Designing a minibinder for a Zooshikella N-acetyltransferase

The surface this binder covers, on an N-acetyltransferase from Zooshikella, spans helices, strands and the loops between them, mixing aromatic and aliphatic side chains with charged ones. The binder is a helical protein of 67 residues. Every structure here is modelled, and every binding outcome is a prediction drawn from those models, not a measurement.

Target sequence: MFILKVDKHLTLETLKPQDAQQFHQLAVKNLPRLFWWHDIHLTEAFVKGLLSRVADKSWRFHTIWLGGVYFNHQLIGSVSLNTINWQQRVATLGYWLDADFTGQGIIHRCAEKLVHYCFSQLKLRTIEIHCHADNTASIAVANRLGFEIEQKLRQAGEVDGKVVDIYVFRKRSIG

Starting binder, the first working design: MFFIRFLKYYAYHLVETGDSESLRRFLRRFKGTRIFDLLEEEVREVRPDDPEAREIFNEIRRIRRRR

Folding the sequences together gives this model.
């Protein structure tokens, strides 16, 4: 089981199938902001199946990793590696937080620790953040983490039937 | 795109439930889009003995052939 202590109150831990009910409830509460799930029927059964497929593997077999953000042992959001390409040593970072906990730098602190772990322990070379062009909160996080915008993928995303641009932010390991 | 991985896992979920009509309806929503092409690529690289991935791939190919 992977656990990363972020600070006194915050841990980042692999989400497991037994977390499905709690994760589902939190995701449904925040669903208007979690647009990547608007095209699916988000049920507890789907969440449990997803977590069952992706949890409890050695890192080299992960092509996706879903982490829970825990504040004083309460699940309040997620920081994840939405894709991991081990051949190219590139991963994409995703994040969201319960609305009641935003504005306190929590995602920044958790993501910073995870990115450091990815470079130092997992030996990844590049981390990417793919942001909707109009998602100012996600963009602000990428900027604070020291990622640099390197591409604008015109009309590469879709939300609720509408085509949107995607910014690709990258941060590279020193080496 | 980071959304492709969640869409792939949702397709797997639909295969597991045995709800073929829901799978077809879900995949058909993306016909003619870049998302559809990326989903096909994601499941094409699965090992040959994964029947769930094969079912999704076959359904994508069926939808693509239909004009």

The binder's first helix sets F6, Y9 and Y10 against nonpolar target residues, including W36, I40, F46 and L50. Binder E16 and E52 form salt bridges with target R53, and binder R29 forms one with target D39.

Is there any binding benefit from H13T with F30K? None; the pair is a large predicted liability. Binder H13 normally rests against A45 and F46 on a target helix, and binder F30 against target D39. The variant cannot be placed reliably, so neither mutation can be singled out.

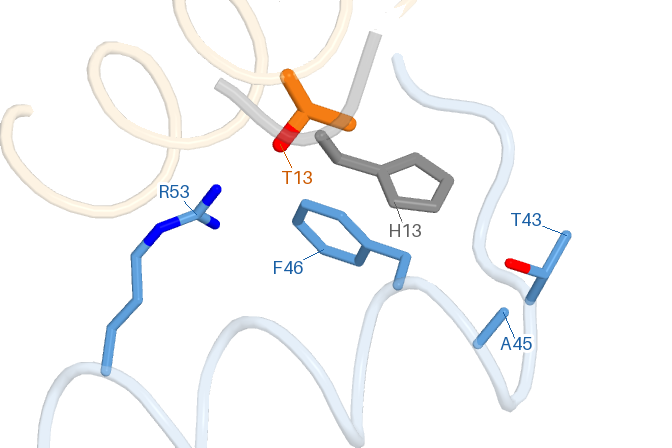
H13T near target A45 and F46, with the old side chain gray, the new one orange and target residues blue. These views use one predicted model apiece and draw its polar contacts as dashes; only those that persist from model to model count as bonds in the text.

True or false: L7I with Y10K would cost the binder some binding. True, and the predicted loss is large. Binder L7 only grazes the target, but Y10 lies against target I40, H41 and F46 and hydrogen bonds to the H41 backbone. No dependable complex emerges, plausibly because lysine cannot replace that broad ring.

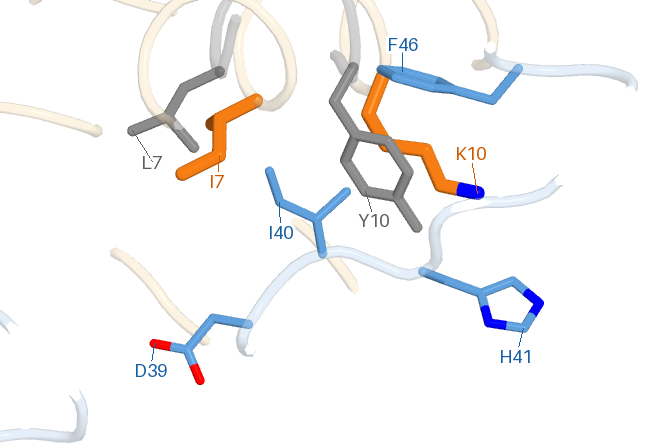
Y10K and L7I near target D39, I40, H41 and F46.

Does R29E with E52L weaken binding, as a colleague thinks? Yes, predicted binding falls sharply. The salt bridges these positions make with target D39 and R53 disappear, and the binder shifts, its E29 hydrogen bonding to target H41. Repulsion from target D39 may contribute.

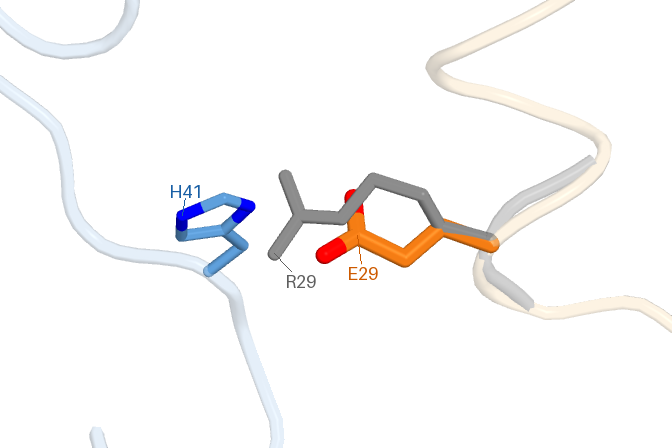
R29E near target H41, with the old binder laid onto the new pose.

Does binding gain from R5Y, E16D and F30L? No benefit and no harm are predicted, and the working design stays. The binder sits differently: Y5 trades arginine's hydrogen bonds with target T63 for one with W96 and meets target F23, L50, I64 and L66. Binder L30 reaches target W37, while binder D16 has no lasting partner. New packing may offset the lost polar contacts.

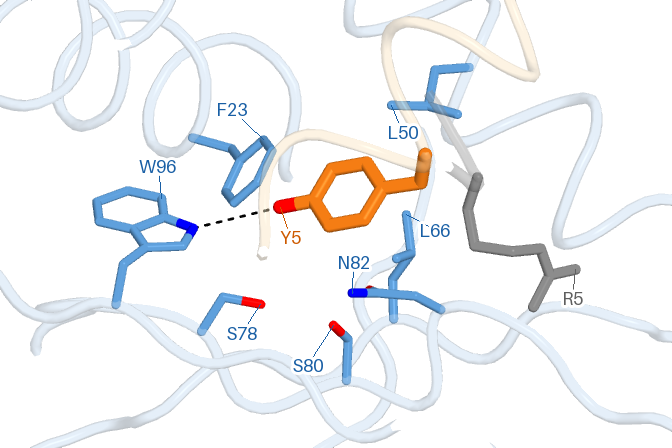
R5Y near target F23, L50, L66 and W96, with the old binder laid onto the new pose.

True or false: I35W with E52R would weaken binding. True, severely so in the prediction, which finds no convincing placement. Binder I35, in the third helix, only brushes target E158 beforehand. E52R puts a positive charge where target R53 has an acidic partner, a plausible cause, though tryptophan's bulk could also interfere.

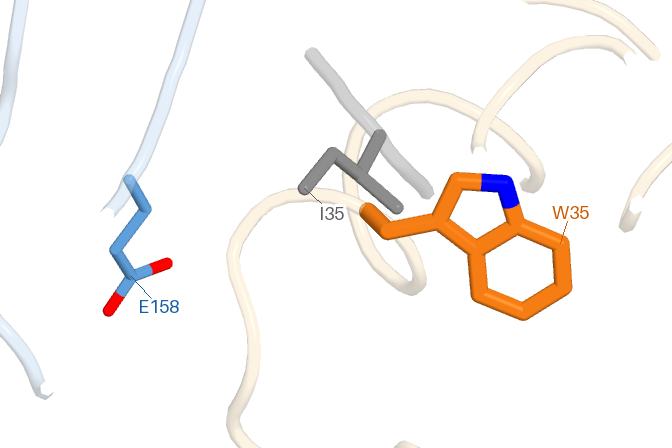
I35W near target E158.

Is a variant carrying Y12W and T33H a poorer binder than the working design? Yes, it is predicted to be weaker. Binder W12 still leans on target R53, and binder position 33 still skims target E158. Binder F6 loses touch with target N82, but the contacts offer no clear explanation.

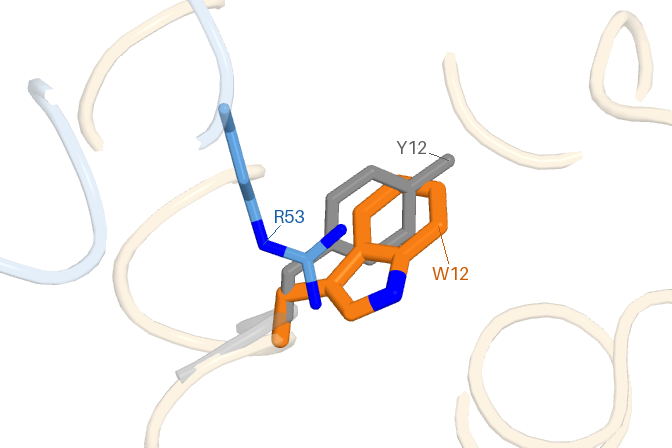
Y12W near target R53.

Is anything gained from L7R, F30N and E52S? No, computed binding drops. Binder R7 gains a salt bridge to target D39, but N30 scarcely reaches that residue and S52 gives up the bridge to target R53. The binder shifts and its R5 loses the hydrogen bonds to target T63, so the new charge pair apparently cannot cover the losses.

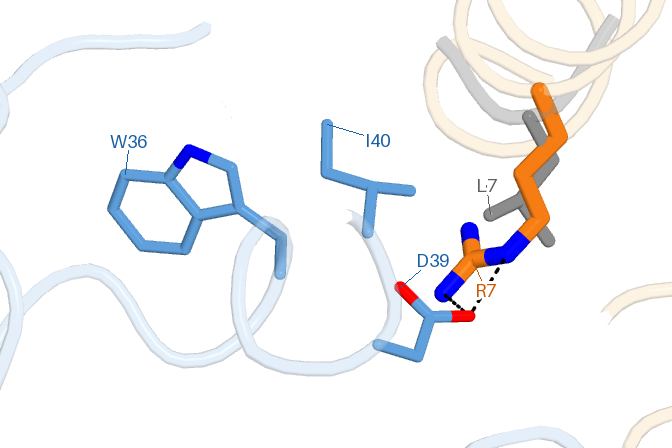
L7R near target W36, D39 and I40.

True or false: F2L, Y10L and R34E together would sacrifice binding. True; the expected loss is large, and no reliable arrangement is found. The mutations remove the binder's F2 ring from target H130 and its Y10 ring from target I40, H41 and F46, and reverse a charge near target A156. Suspicion again falls on Y10, without isolating it.

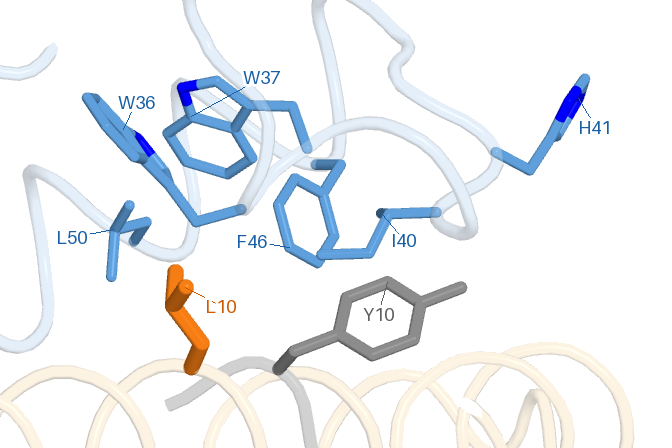
Y10L near target I40, H41 and F46.

A colleague expects F2M with E16D to bind more poorly; does it? No, predicted binding is comparable, and the working design is unchanged. The shorter D16 keeps the salt bridge to target R53. Binder M2 only brushes target N82, T92 and H130, suggesting that the ring it replaces is dispensable.

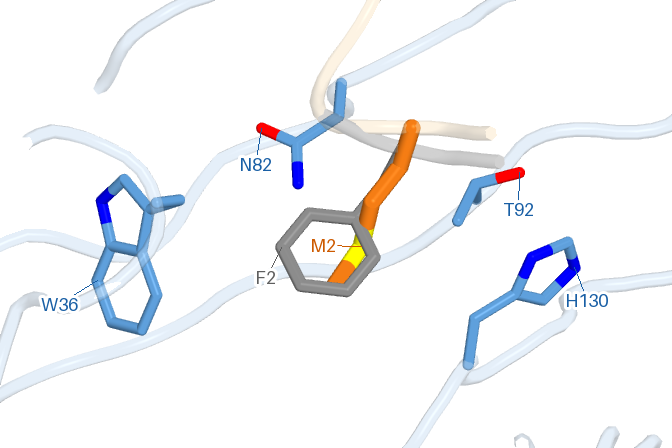
F2M near target N82, T92 and H130.

Is there any benefit from F2M with Y12A? Yes, a predicted benefit, and both enter the working design. Binder M2 now rests on target N82, binder A12 largely withdraws from target R53, and binder F6 loses target L66 and N82. The previous trial hints that Y12A makes the difference, but it also carries E16D, and the contacts do not readily explain the gain.

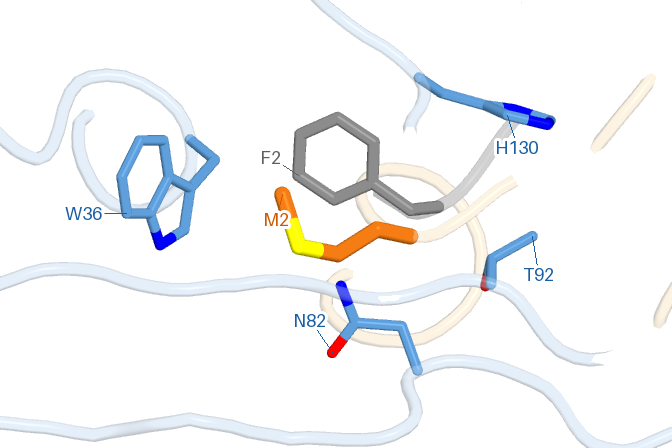
F2M near target W36, N82, T92 and H130.

True or false: F26M, F30M and R34K would cost binding. True, a great deal is predicted to go, leaving the binder's position uncertain. In the second helix, binder F26 and F30 cover target I40 and D39, while binder R34 grazes target Q155 and A156. Flexible methionines may support that target loop less well than rigid rings.

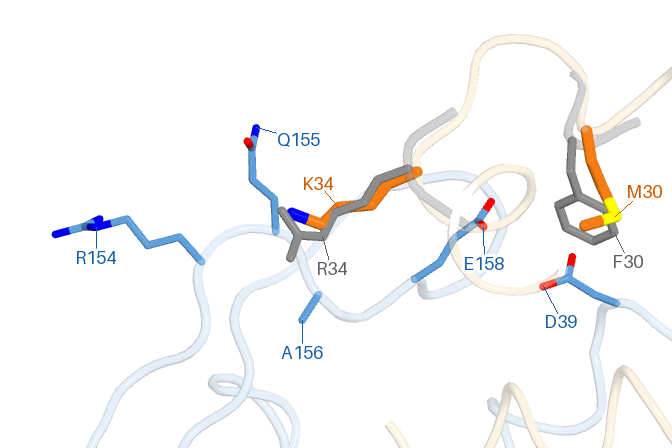
R34K and F30M near target D39, Q155 and A156, with the variant laid onto the earlier design's pose.

Is it true that M2S, F6A and Y9F make a poorer binder? No, it is predicted to bind more strongly, and all three join the working design. Binder F9 keeps the tyrosine's contacts with target L50, R53, V54 and I64 and adds F46, a largely nonpolar setting that suits a ring without a hydroxyl. Binder S2 and A6 touch less than their predecessors, but M1 now settles against target W36, L50 and I64. The smaller side chains may make room for it.

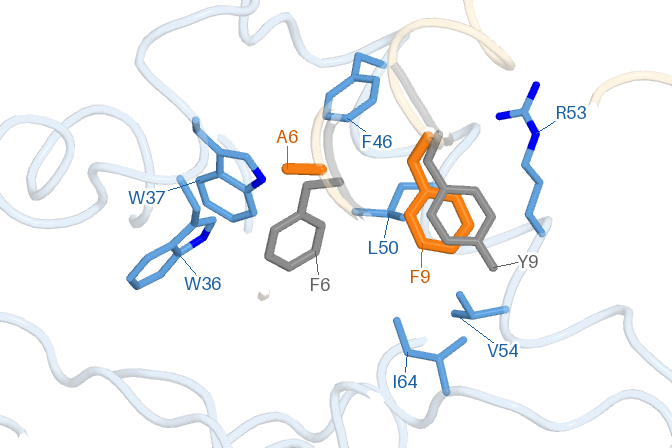
Y9F and F6A near target W36, F46, L50 and I64.

Do A6I, F9L and E16Q bring any benefit? None; they are a predicted liability. Binder I6 adds target W37 and I40, but binder L9 loses target F46, V54 and I64, and neutral Q16 cannot form a salt bridge with target R53. Binder M1 also leaves target W36, L50 and I64. New hydrogen bonds elsewhere apparently do not compensate.

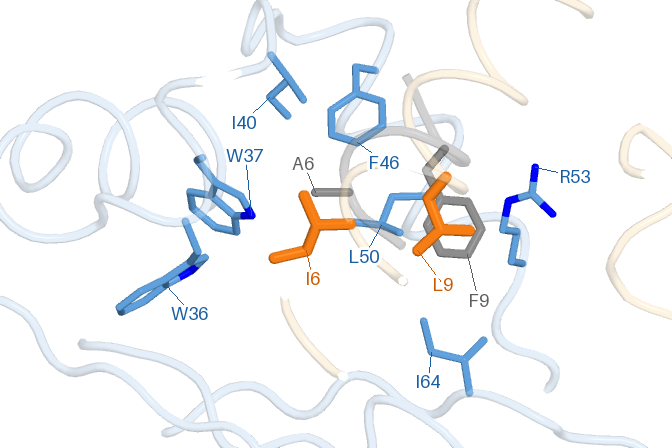
F9L and A6I near target W36, W37, L50 and R53.

True or false: A6I with A12G would reduce binding. True, and by a wide predicted margin. The binder shifts, its I6 meets target W37 and I64, and position 12 loses a backbone hydrogen bond to target R53. Binder M1 loses its packing in both A6I variants, suggesting that isoleucine crowds it out. Glycine may also loosen the helix.

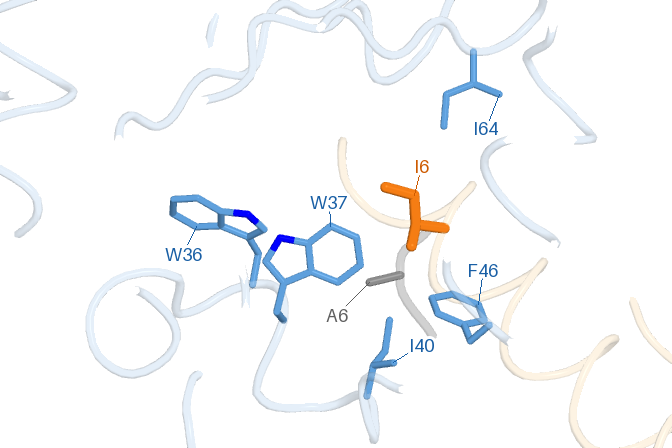
A6I near target W36, W37 and I64.

Would Y10F with L38I bind more poorly, as a colleague suspects? Yes, far more poorly in the prediction, with no trustworthy complex. Binder L38 hardly reaches target A156, while binder Y10 sits against target I40, H41 and F46. Phenylalanine keeps the ring, so the hydroxyl may matter, or the branched isoleucine may disturb the binder's third helix.

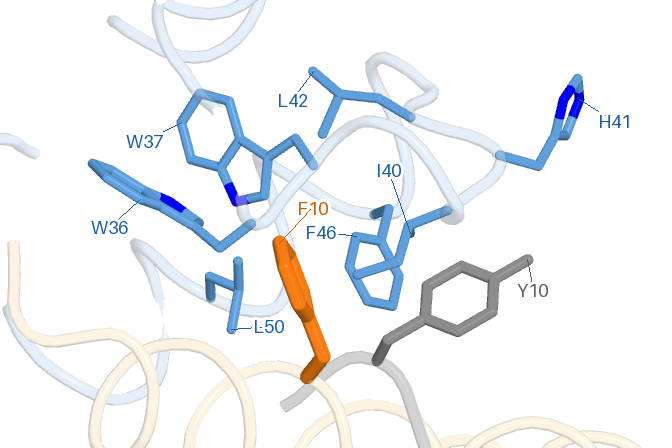
Y10F near target I40, H41 and F46.

Is binding helped by M1D with F26K? No, the predicted harm is large, and the variant has no well-defined placement. Binder M1 nestles among target W36, L50, I64 and L66, and binder F26 covers target I40. Both mutations bring charge to nonpolar surfaces, where shedding water is probably costly.

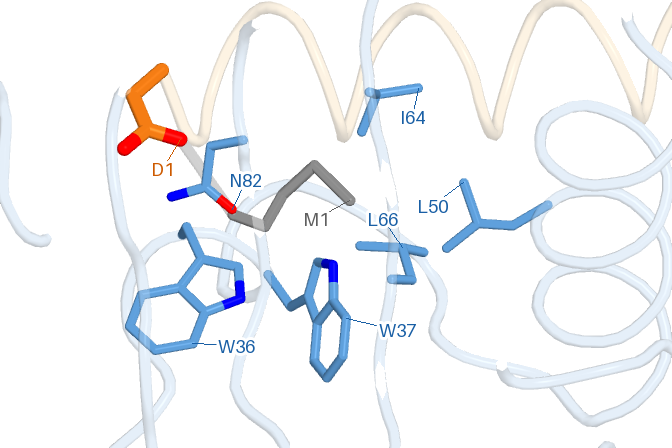
M1D near target W36, L50, I64 and L66, with the variant laid onto the earlier design's pose.

True or false: F3H with F9I would give up some binding. True, modelled binding declines. Binder H3 keeps target W36 and hydrogen bonds to D39 but loses E158. Binder I9 retains only target F46 and L50, and binder M1 loses target L50, I64 and L66. Like leucine, isoleucine seems too small to span the patch under position 9.

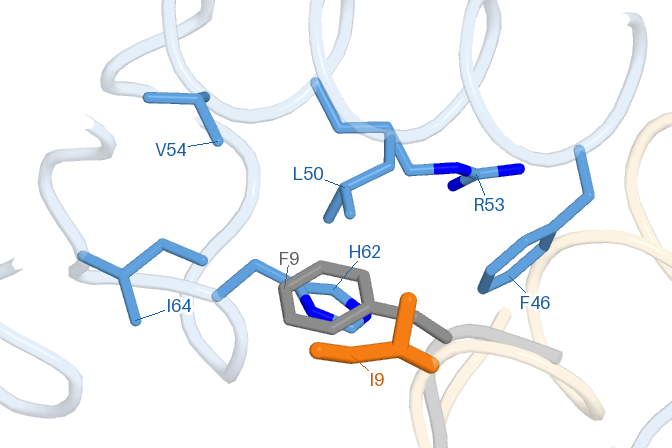
F9I near target F46, L50, R53, V54 and I64.

Does I35H with R47I bind less well than the working design? Yes, predicted binding is far weaker. Binder I35 lies against target E158, whereas binder R47, in a loop, has no consistent target contact. Without a reliable complex, lost packing cannot be distinguished from a disturbed binder fold.

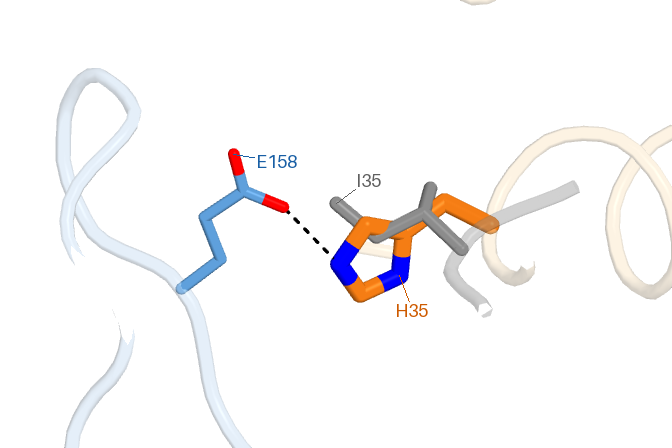
I35H near target E158.

The best design overall carries F2S, F6A, Y9F and Y12A relative to the start. It is predicted to bind far better than the starting binder, with a confidently modelled interface.

Final sequence: MSFIRALKFYAAHLVETGDSESLRRFLRRFKGTRIFDLLEEEVREVRPDDPEAREIFNEIRRIRRRR

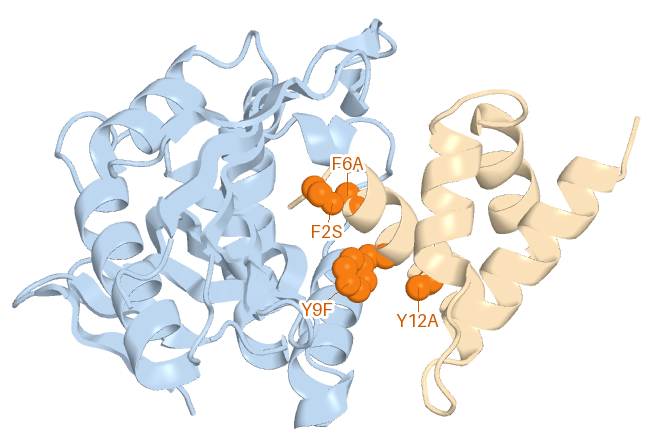
The whole final complex, with the target pale blue, the binder pale orange and side chains that differ from the start as orange spheres.

The predictions favor a nonpolar center built from the binder's N-terminus and first helix: methionine at 1 against target W36, L50, I64 and L66, phenylalanine at 3 against target W36, phenylalanine at 9 across target F46, L50, V54 and I64, and tyrosine at 10 against target I40, H41 and F46. Small residues at binder positions 2, 6 and 12 accompany them. Around this center, the favored design keeps H13 on target A45 and F46, F26 on target I40 and I35 on target E158, with acids at 16 and 52 facing target R53 and arginines at 5 and 29 facing target T63 and D39.

Because the mutations come in groups, advice on single positions remains an inference. With that caution, the predictions favor avoiding charge at binder positions 1, 10 and 26, charge reversal at 29 and 52, isoleucine at 6, aliphatic replacements at 9, glycine at 12 and loss of the tyrosine at 10.